Notes on a minibinder for peptide chain release factor 2

These notes follow an 88-residue minibinder as its sequence was changed step by step against peptide chain release factor 2 from an unclassified Colwellia, a bacterial protein that helps end translation at stop codons.

Target sequence: MDDSDLDISICKGEYSHIGSVETGVKITHRATGITVSSLKKKSQYTNKVIAMELLEIELSKRLENNV

Starting binder sequence: MSLEEKREAFLRAGRKLVGAKSRRARRRAMRDLRRKIIRISGLPAHVADILVDALASMAEGASPARKERILREYARKFIRLVELNRRD

Predicted starting complex, target first:
């Protein structure tokens, strides 16, 4: 899945502090509008990896339904 | 519980879902798998929902052989998420 297909946003997560780095990640697949998020981990990177896995699951569901 | 034991528990509950013969049995199996995922892995509820809904959707109308492939694929996805969730 290519980053050019995705809109990746950083947002307030459960470990975000006022005035500090936001840790939550929200990803939207531009063509389908499917949006997933992961907010519970301490790092942006871990939340991003989890959100990417969730998006892949949602996209696989849609692709298989077309076959 | 080891990762292999978690994988096996997912497979057992997931087989009930993919093999459900009625809408009522399917809905019950979806609820049971969701609860099992949360209990054995501690994954957030919305992650469990995504896994259960996708497995049910992908398996609907599939041949028995395809249902087994989908189930094994989703067991791998489940374990991957368990591993990621243990970080931090």
């Amino acid at each position: 899945m290519d980053d050019s297909d995705l809109d990746i946003s950083i947002c307030k997560g459960e470990y975000s502090h006022i005035g500090s780095v936001e840790t939550g990640v929200k990803i939207t697949h531009r063509a389908t509008g499917i949006t997933v998020s992961s907010l519970k981990k301490k790092s942006q990177y871990t939340n991003k990896v989890i959100a990417m896995e969730l998006l892949e699951i949602e996209l696989s569901k849609r692709l298989e339904n077309n076959v | 519980m080891s990762l292999e034991e978690k994988r096996e528990a997912f497979l057992r509950a997931g087989r009930k879902l993919v093999g459900a013969k009625s809408r009522r049995a399917r809905r019950r199996a979806m609820r049971d798998l969701r609860r099992k995922i949360i209990r054995i892995s501690g994954l957030p509820a919305h992650v469990a929902d995504i896994l259960v809904d996708a497995l049910a959707s992908m398996a609907e109308g599939a041949s028995p052989a395809r249902k087994e492939r989908i189930l094994r694929e989703y067991a791998r996805k489940f374990i991957r998420l368990v591993e990621l969730n243990r970080r931090d």

The structures and the rankings below all come from computed predictions, not from laboratory measurements, so whether any of these designs really binds is unknown.

The site on the target has two parts. One is a loop rich in positive charge, Lys40 to Ser43, with Ser37 on a strand nearby. The other is a helical stretch running from Val49 to Asn65, where greasy residues (Val49, Ile50, Leu54, Ile57) lie among charged ones (Glu53, Glu58, Lys61, Glu64). The binder met this site mainly with its helices 3 and 4. In the starting model, Ile50 and Val47 of helix 3 and Leu81 and Leu84 of helix 4 covered the greasy patch. Arg66 and Arg80 formed salt bridges with Glu64 and Glu53, and the binder's last residues lay by the lysine loop. Each step below was made on the best design so far and compared with it.

Step 1 made the change R87L, in the loop at the binder's end. The new design ranked better and became the best design so far. Arg87 had made a backbone hydrogen bond to the target's Lys41. Leu87 kept that bond and also rested against Thr46, while the neighbouring Asp88 gained a hydrogen bond to Ser43. A likely reason is that an uncharged side chain sits more easily than arginine beside a run of lysines.

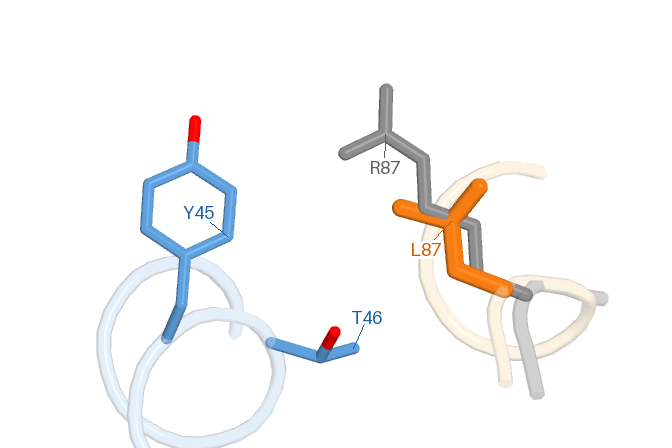
Close-up of R87L near the target's Tyr45 and Thr46, with the old side chain in gray, the new one in orange and the target's residues in blue. Throughout, dashed lines are the polar contacts of just the one model drawn; some don't hold up in repeat predictions, and the text doesn't count them.

Step 2 made the change A62K, in the loop between helices 3 and 4. The prediction called it level with the best design so far, which stayed in place. Ala62 had made no lasting contact with the target, and Lys62 formed a salt bridge with Glu64. The charges match, but an added ion pair at the surface may bring little by itself.

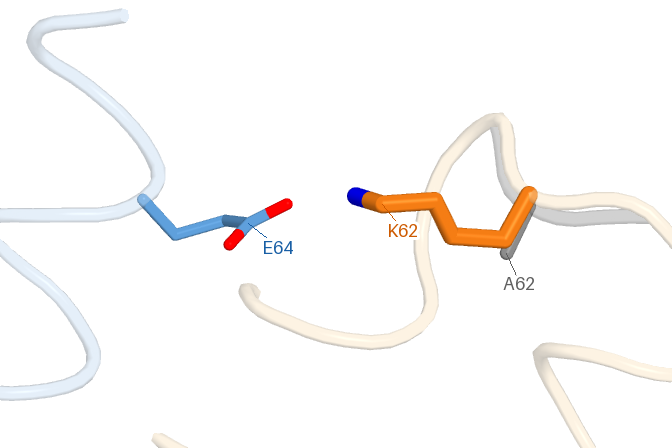
Close-up of A62K near the target's Glu64.

Step 3 made the change A54Q, in helix 3. The modelled interaction got much weaker, and the change was dropped. Ala54 had only light contact with Ile57 and Lys61, and with Gln54 the model could no longer settle on how the two proteins meet. Glutamine is larger and polar, so there may be little room for it where the helix runs close to the target.

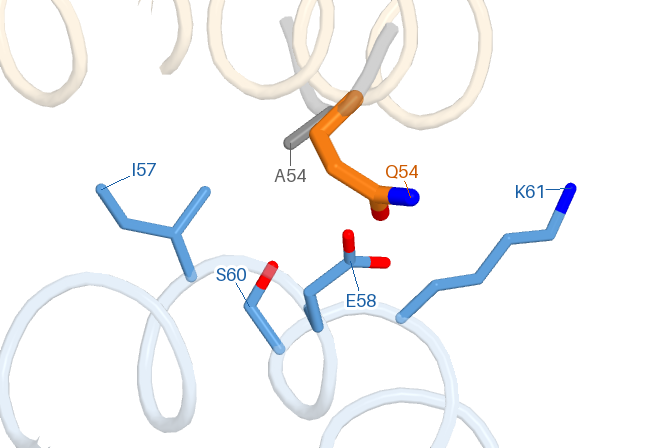
Close-up of A54Q near the target's Ile57, Glu58, Ser60 and Lys61.

Step 4 made the change H46E, near the start of helix 3. It came out even with the best design so far and was not carried forward. The side chain of His46 had made a hydrogen bond to the backbone of Ser37, and Glu46 made no lasting contact at all. That bond seems to have counted for little in the prediction.

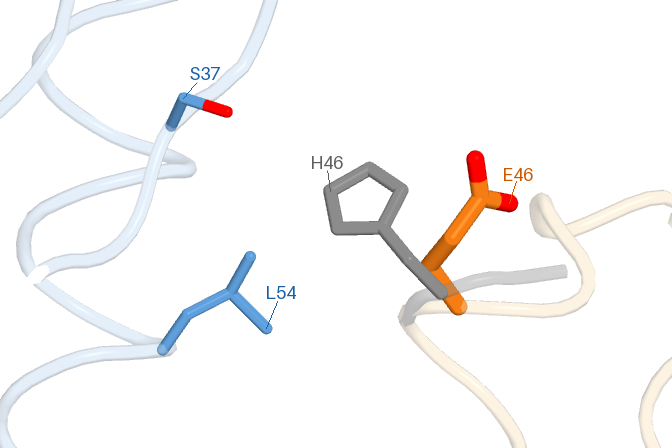
Close-up of H46E near the target's Ser37 and Leu54.

Step 5 combined I50R + K77Q + N85P, one change in helix 3 and two in helix 4. The trio was predicted to bind much more weakly and was set aside. Ile50 had lain against Leu54, Ile57 and Glu58, Lys77 against Ile57, and Asn85 had made a backbone hydrogen bond to Lys41. No reliable interface was modelled afterwards. Arginine's charge probably suits Leu54 and Ile57 poorly, but the step cannot divide the blame among the three.

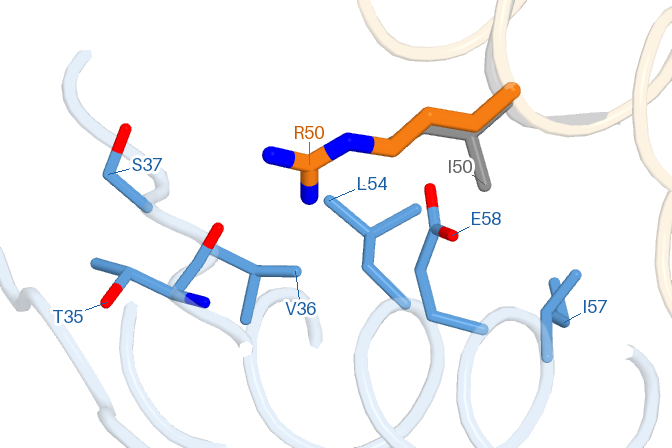
Close-up of I50R, laid onto the earlier design's pose, near the target's Leu54, Ile57 and Glu58.

Step 6 combined A54Q + N85W + D88Y, in helix 3, helix 4 and the end loop. It ranked far behind the best design so far, which was kept. Asp88 had been well connected, touching Lys41, Lys42 and Thr46 and hydrogen bonding to Ser43, Thr46 and the backbone of Lys42 and Ser43. Asn85 had held Lys41 through its backbone. The model lost its grip on the binding arrangement. Since A54Q alone had already done as badly in step 3, it could account for this result, and the share of the other two stays unknown.

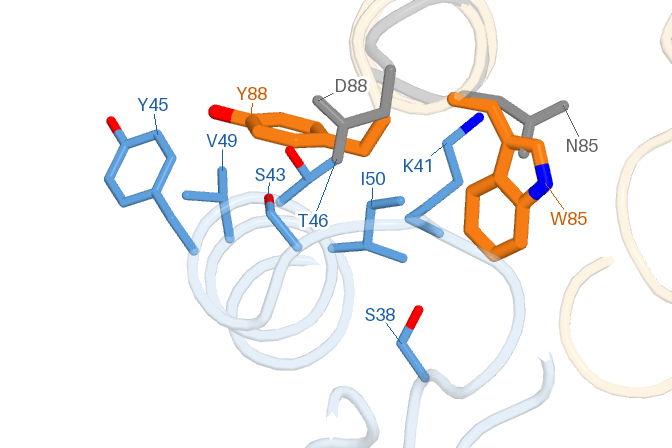
Close-up of N85W + D88Y, laid onto the earlier design's pose, near the target's Lys41, Ser43, Thr46 and Val49.

Step 7 combined L81I + L84E + L87F, two changes in helix 4 and one in the end loop. The prediction put it far behind, and nothing was carried forward. Leu81 had covered Leu54, Leu84 had covered Val49 and Ile50, and Leu87 had touched Thr46. None of these contacts could be traced with any certainty in the new model. Glutamate's negative charge is a poor match for Val49 and Ile50, which makes L84E a plausible cause, though not an isolated one.

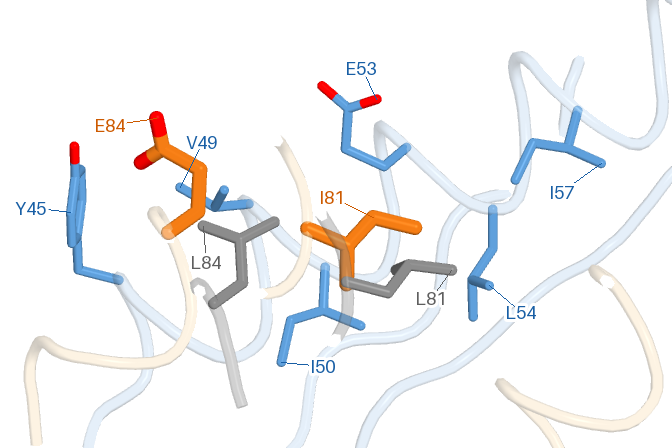
Close-up of L81I + L84E near the target's Val49, Ile50, Glu53 and Leu54.

Step 8 combined L17V + I50E + M58A, in helix 1 and, twice, in helix 3. The modelled interaction became much weaker, so the earlier design stayed. Leu17 had no lasting contact with the target, Ile50 sat on Leu54, Ile57 and Glu58, and Met58 leaned on Glu64. The new interface could not be modelled dependably. A negative charge at position 50 would face both greasy residues and the like-charged Glu58, a likely but unproven source of the trouble.

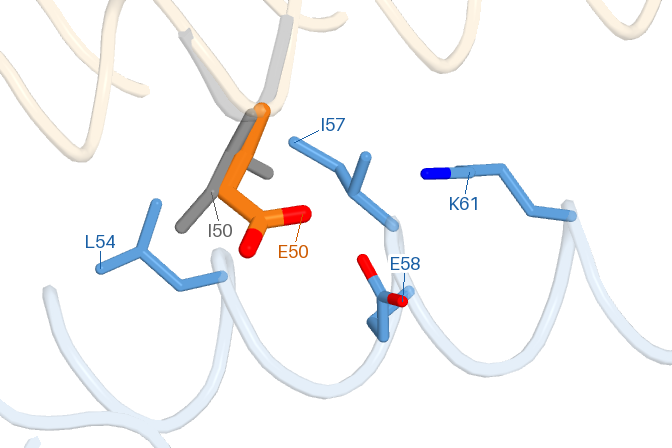
Close-up of I50E near the target's Leu54, Ile57, Glu58 and Lys61.

Step 9 combined I50L + L84V + D88L, in helix 3, helix 4 and the end loop. It ranked much worse, and the best design so far was unchanged. Two of these changes swapped one greasy side chain for another, at positions facing Leu54 and Ile57 (Ile50) and Val49 and Ile50 (Leu84). The third removed the negative charge that Asp88 held near Lys41 and Lys42. With no trustworthy placement of the new design, the contacts do not show which change mattered.

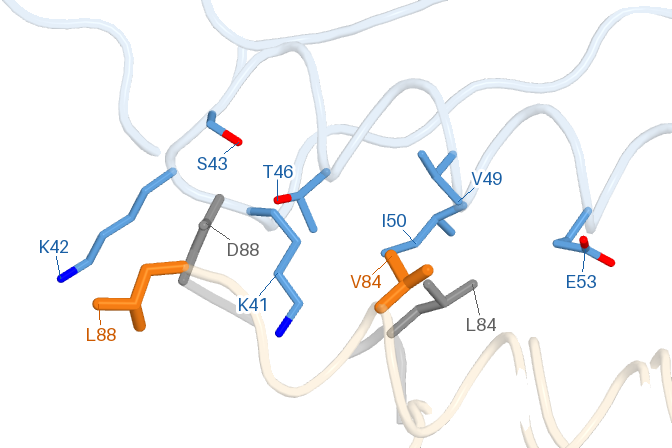
Close-up of L84V + D88L near the target's Lys41, Lys42, Thr46, Val49 and Ile50.

Step 10 made the change L51G, in helix 3. The design fell far behind in the prediction and was not kept. Leu51 had only brushed Ile57, yet without its side chain the model found no dependable interface. Glycine tends to loosen helices, so the harm may have come through the binder's own fold more than through a lost contact.

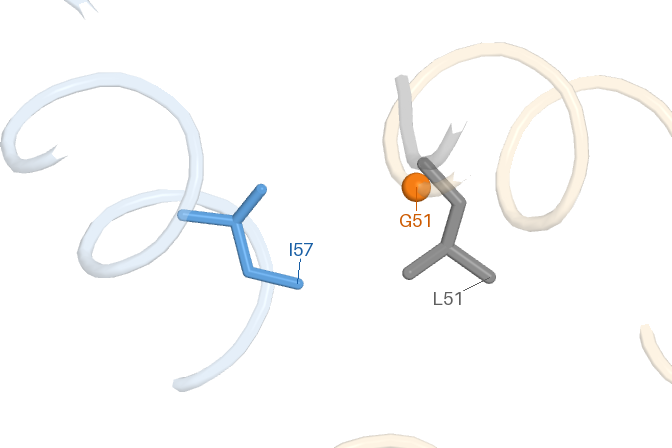
Close-up of L51G near the target's Ile57.

Step 11 combined A62K + Y74M + K77H, in the loop after helix 3 and twice in helix 4. It was predicted to bind much more tightly and became the best design so far. Lys62 touched Glu64 and formed a salt bridge with it. Met74 kept a faint contact with Ile57 but lost the one Tyr74 had with Ser60. His77 stayed on Ile57, reached Glu56 and hydrogen bonded to Glu53. Elsewhere, Leu51 now rested on Ile57, Asp53 formed a salt bridge with Lys61, and Met58 touched Ser60, while Arg80 lost its salt bridge with Glu53 and Leu87 its backbone bond to Lys41. A62K alone had made no difference on the same design in step 2, so the gain seems to have needed Y74M, K77H or the combination.

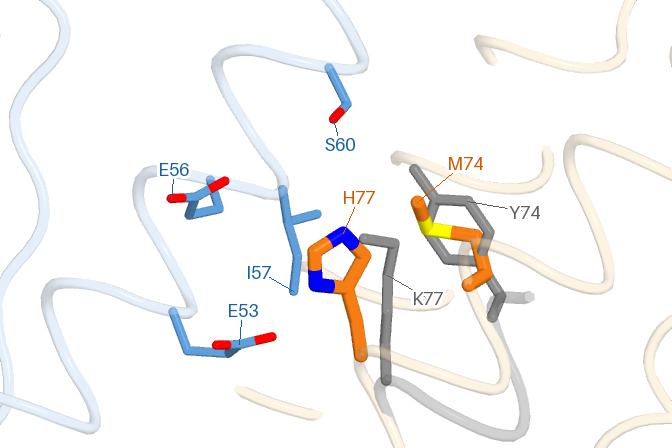
Close-up of Y74M + K77H near the target's Glu53, Glu56, Ile57 and Ser60.

Step 12 combined A54I + M58V + E73Q, two changes in helix 3 and one in helix 4. It came out far behind, and the step 11 design remained the best. Ile54 gained firmer contact with Ile57 and Lys61. Val58, however, kept only a light touch on Glu64 and Asn65 where Met58 had covered Ser60, Lys61 and Glu64, and Gln73 lost the hydrogen bond Glu73 had made to Ser60. The salt bridge from Asp53 to Lys61 vanished too. The shorter valine probably reaches less of the target, but the three effects are not separated.

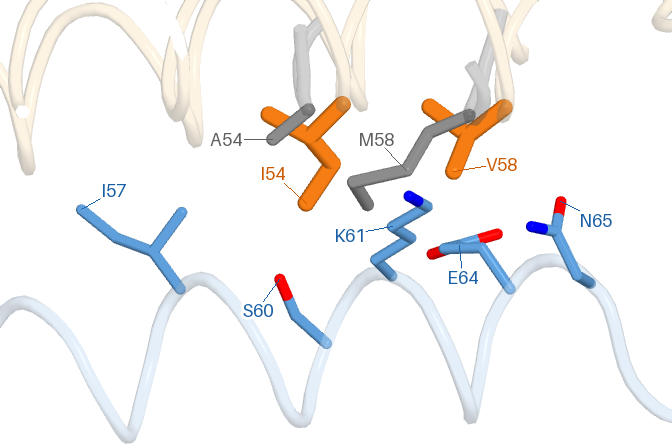
Close-up of A54I + M58V near the target's Ile57, Ser60, Lys61 and Glu64.

Step 13 combined R66L + E73Q + H77Q, all in helix 4. The trio ranked worse and was dropped. Leu66 has no charge to pair with Glu64, and the salt bridge Arg66 had made there was gone. Gln73 again lost the bond to Ser60, and Gln77 kept Ile57 but gave up Glu53 and Glu56. Several polar links disappeared at once, which fits the weaker prediction without singling out one change.

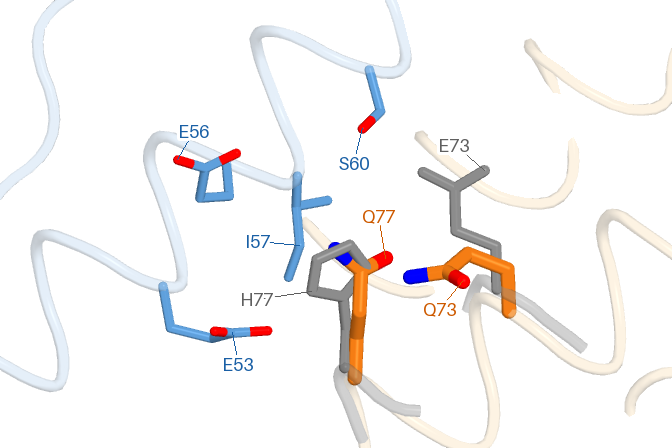
Close-up of E73Q + H77Q near the target's Glu53, Glu56, Ile57 and Ser60.

Step 14 made the change D53E, in helix 3. There was no real difference in rank, and the best design so far stayed. Asp53 had formed a salt bridge with Lys61, and Glu53 of the binder formed it as well, with some added contact. Both side chains are acidic, which probably explains the tie.

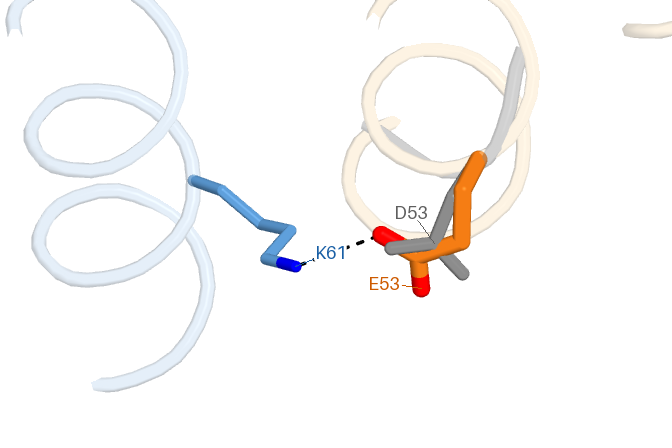
Close-up of D53E near the target's Lys61.

Step 15 combined D53I + R66K + L84F, one change in helix 3 and two in helix 4. The prediction placed it on a par with the best design so far, which was retained. The salt bridges to Lys61 and Glu64 were both lost. Phe84 still covered Val49 and Ile50 and also reached Glu53, and Leu81 gained contact with Ile50. The large, greasy phenylalanine may have made up for the lost charge pairs, though the step cannot prove it.

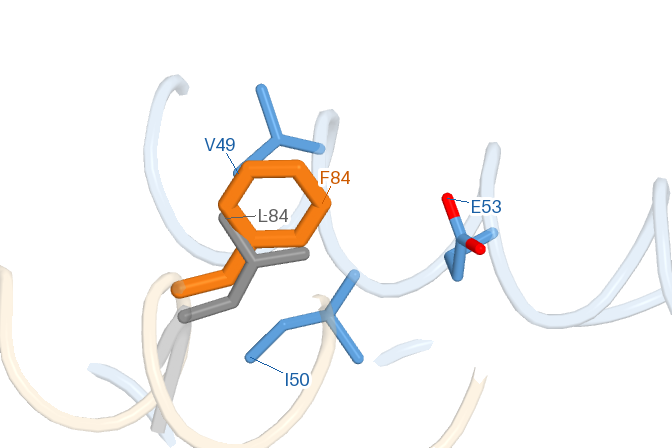
Close-up of L84F near the target's Val49, Ile50 and Glu53.

Step 16 combined V47L + R66W + L81Q, in helix 3 and twice in helix 4. The modelled interaction was much weaker, and the changes were discarded. Leu47 still covered Leu54, and Trp66 replaced the salt bridge to Glu64 with a hydrogen bond. Gln81 stayed near Glu53 but lost Leu54, and contacts from Leu51, Ser57 and Lys62 thinned out. Polar glutamine is a weaker partner for Leu54 than leucine is, so L81Q may have contributed.

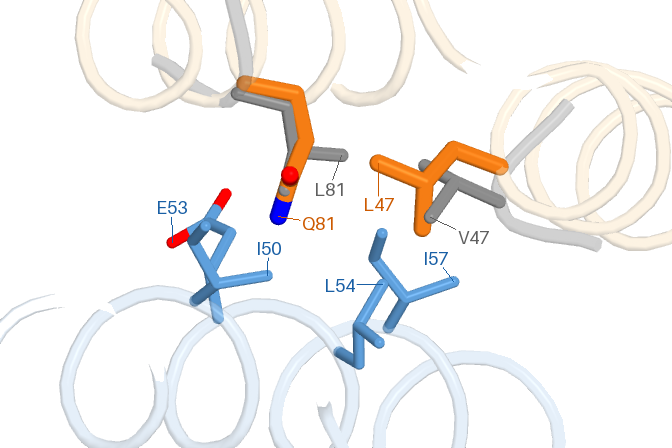
Close-up of V47L + L81Q near the target's Ile50, Glu53, Leu54 and Ile57.

Step 17 made the change D88Y, in the end loop. It ranked about equal, and the best design so far was kept. Asp88 had formed a salt bridge with Lys41 and a side-chain hydrogen bond to the backbone of Lys42. Tyr88 lost both, but it still touched Lys42 and made a backbone hydrogen bond to Thr46. Leu87 also regained its backbone bond to Lys41, while Asn85 lost its side-chain bond there. The new links may roughly have balanced the lost charge.

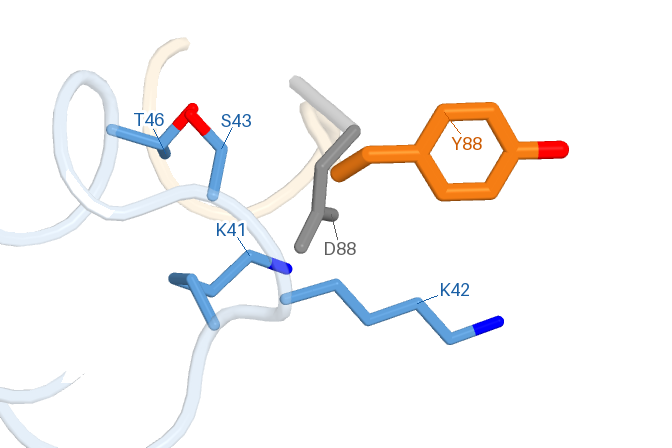
Close-up of D88Y near the target's Lys41, Lys42, Ser43 and Thr46.

Step 18 made the change L51W, in helix 3. It was predicted to bind far more weakly and was not carried forward. Trp51 still sat on Ile57, but Ile50 lost its contact with that residue, Glu73 its bond to Ser60, and His77 its contact with Glu56. Tryptophan is much bulkier than leucine and may have pushed its neighbours out of place.

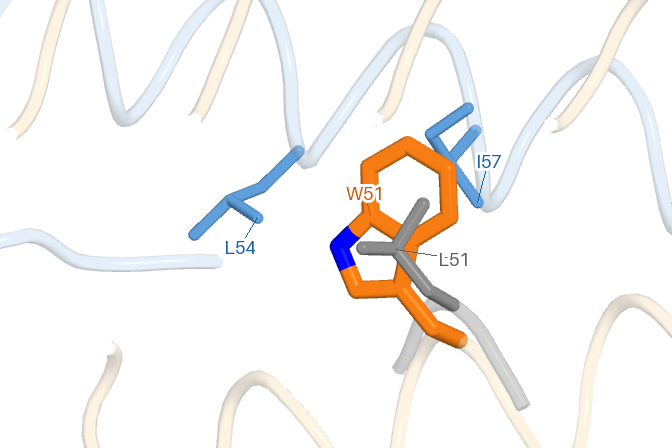
Close-up of L51W near the target's Leu54 and Ile57.

Step 19 combined I70N + L81H + D88H, two changes in helix 4 and one in the end loop. It came out far behind the best design so far. Ile70 had touched Glu64, Leu81 had covered Glu53 and Leu54, and Asp88 had held the lysine loop. The model gave no dependable interface in return. Polar histidine probably suits Leu54 less well than leucine, but the three changes came together and cannot be told apart.

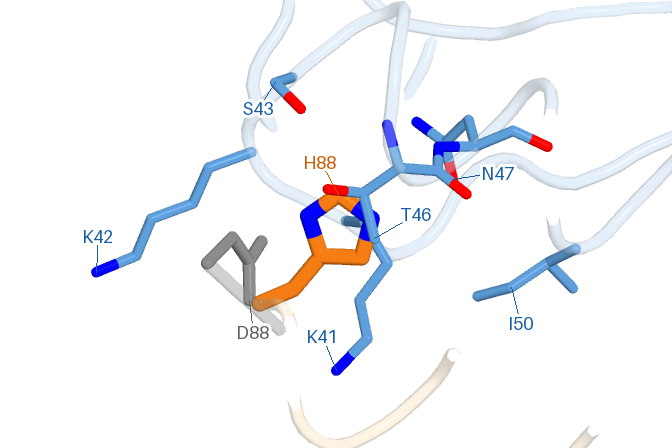
Close-up of D88H, laid onto the earlier design's pose, near the target's Lys41, Lys42, Ser43 and Thr46.

The overall best was therefore the design from step 11, which carries R87L + A62K + Y74M + K77H and ranked far better than the start.

Final binder sequence: MSLEEKREAFLRAGRKLVGAKSRRARRRAMRDLRRKIIRISGLPAHVADILVDALASMAEGKSPARKERILREMARHFIRLVELNRLD

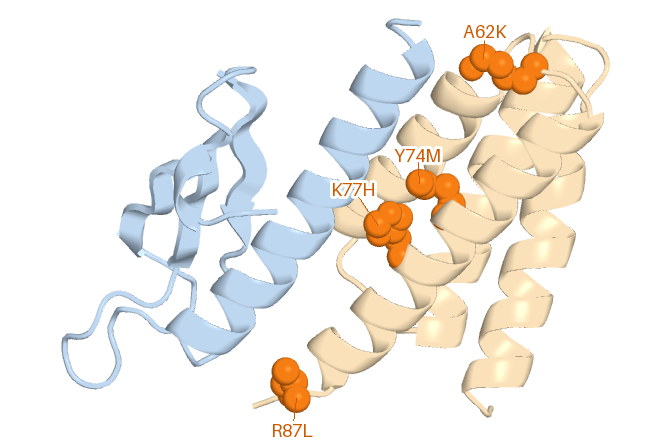
The whole final complex, with the target in pale blue, the binder in pale orange and the side chains that differ from the start as orange spheres.

What does this target want from a binder? The predictions favor a greasy core facing Val49, Ile50, Leu54 and Ile57, supplied by Val47, Ile50, Leu51, Leu81 and Leu84. The evidence is firmest at position 51, where both glycine and tryptophan, each tried alone, lost heavily, so a side chain of leucine's size is favored. At positions 50 and 81 every replacement fell far behind, but always in company. Position 84 may accept phenylalanine, while glutamate and valine appeared only in groups that failed badly.

Position 54 lies close to the target and favors the small alanine: glutamine alone was very costly, and isoleucine was part of a group that did poorly. Methionine is the safer choice at 58, though its replacements were never tested singly.

Around the greasy core, the predictions favor matched polar partners. Positive side chains at 62, 66 and 69 face Glu64, histidine at 77 reaches Glu53 and Glu56, and glutamate at 73 bonds to Ser60. None of these was shown to be decisive alone, and lysine at 62 gave no gain by itself.

By the lysine loop, leucine at 87 was better than arginine. Aspartate at 88 suits the charge there, yet tyrosine did as well. Positions 46 and 53 also tolerated single changes. The main things to avoid are charge in the greasy core, extra bulk at 51 or 54, and the loss of leucine at 51.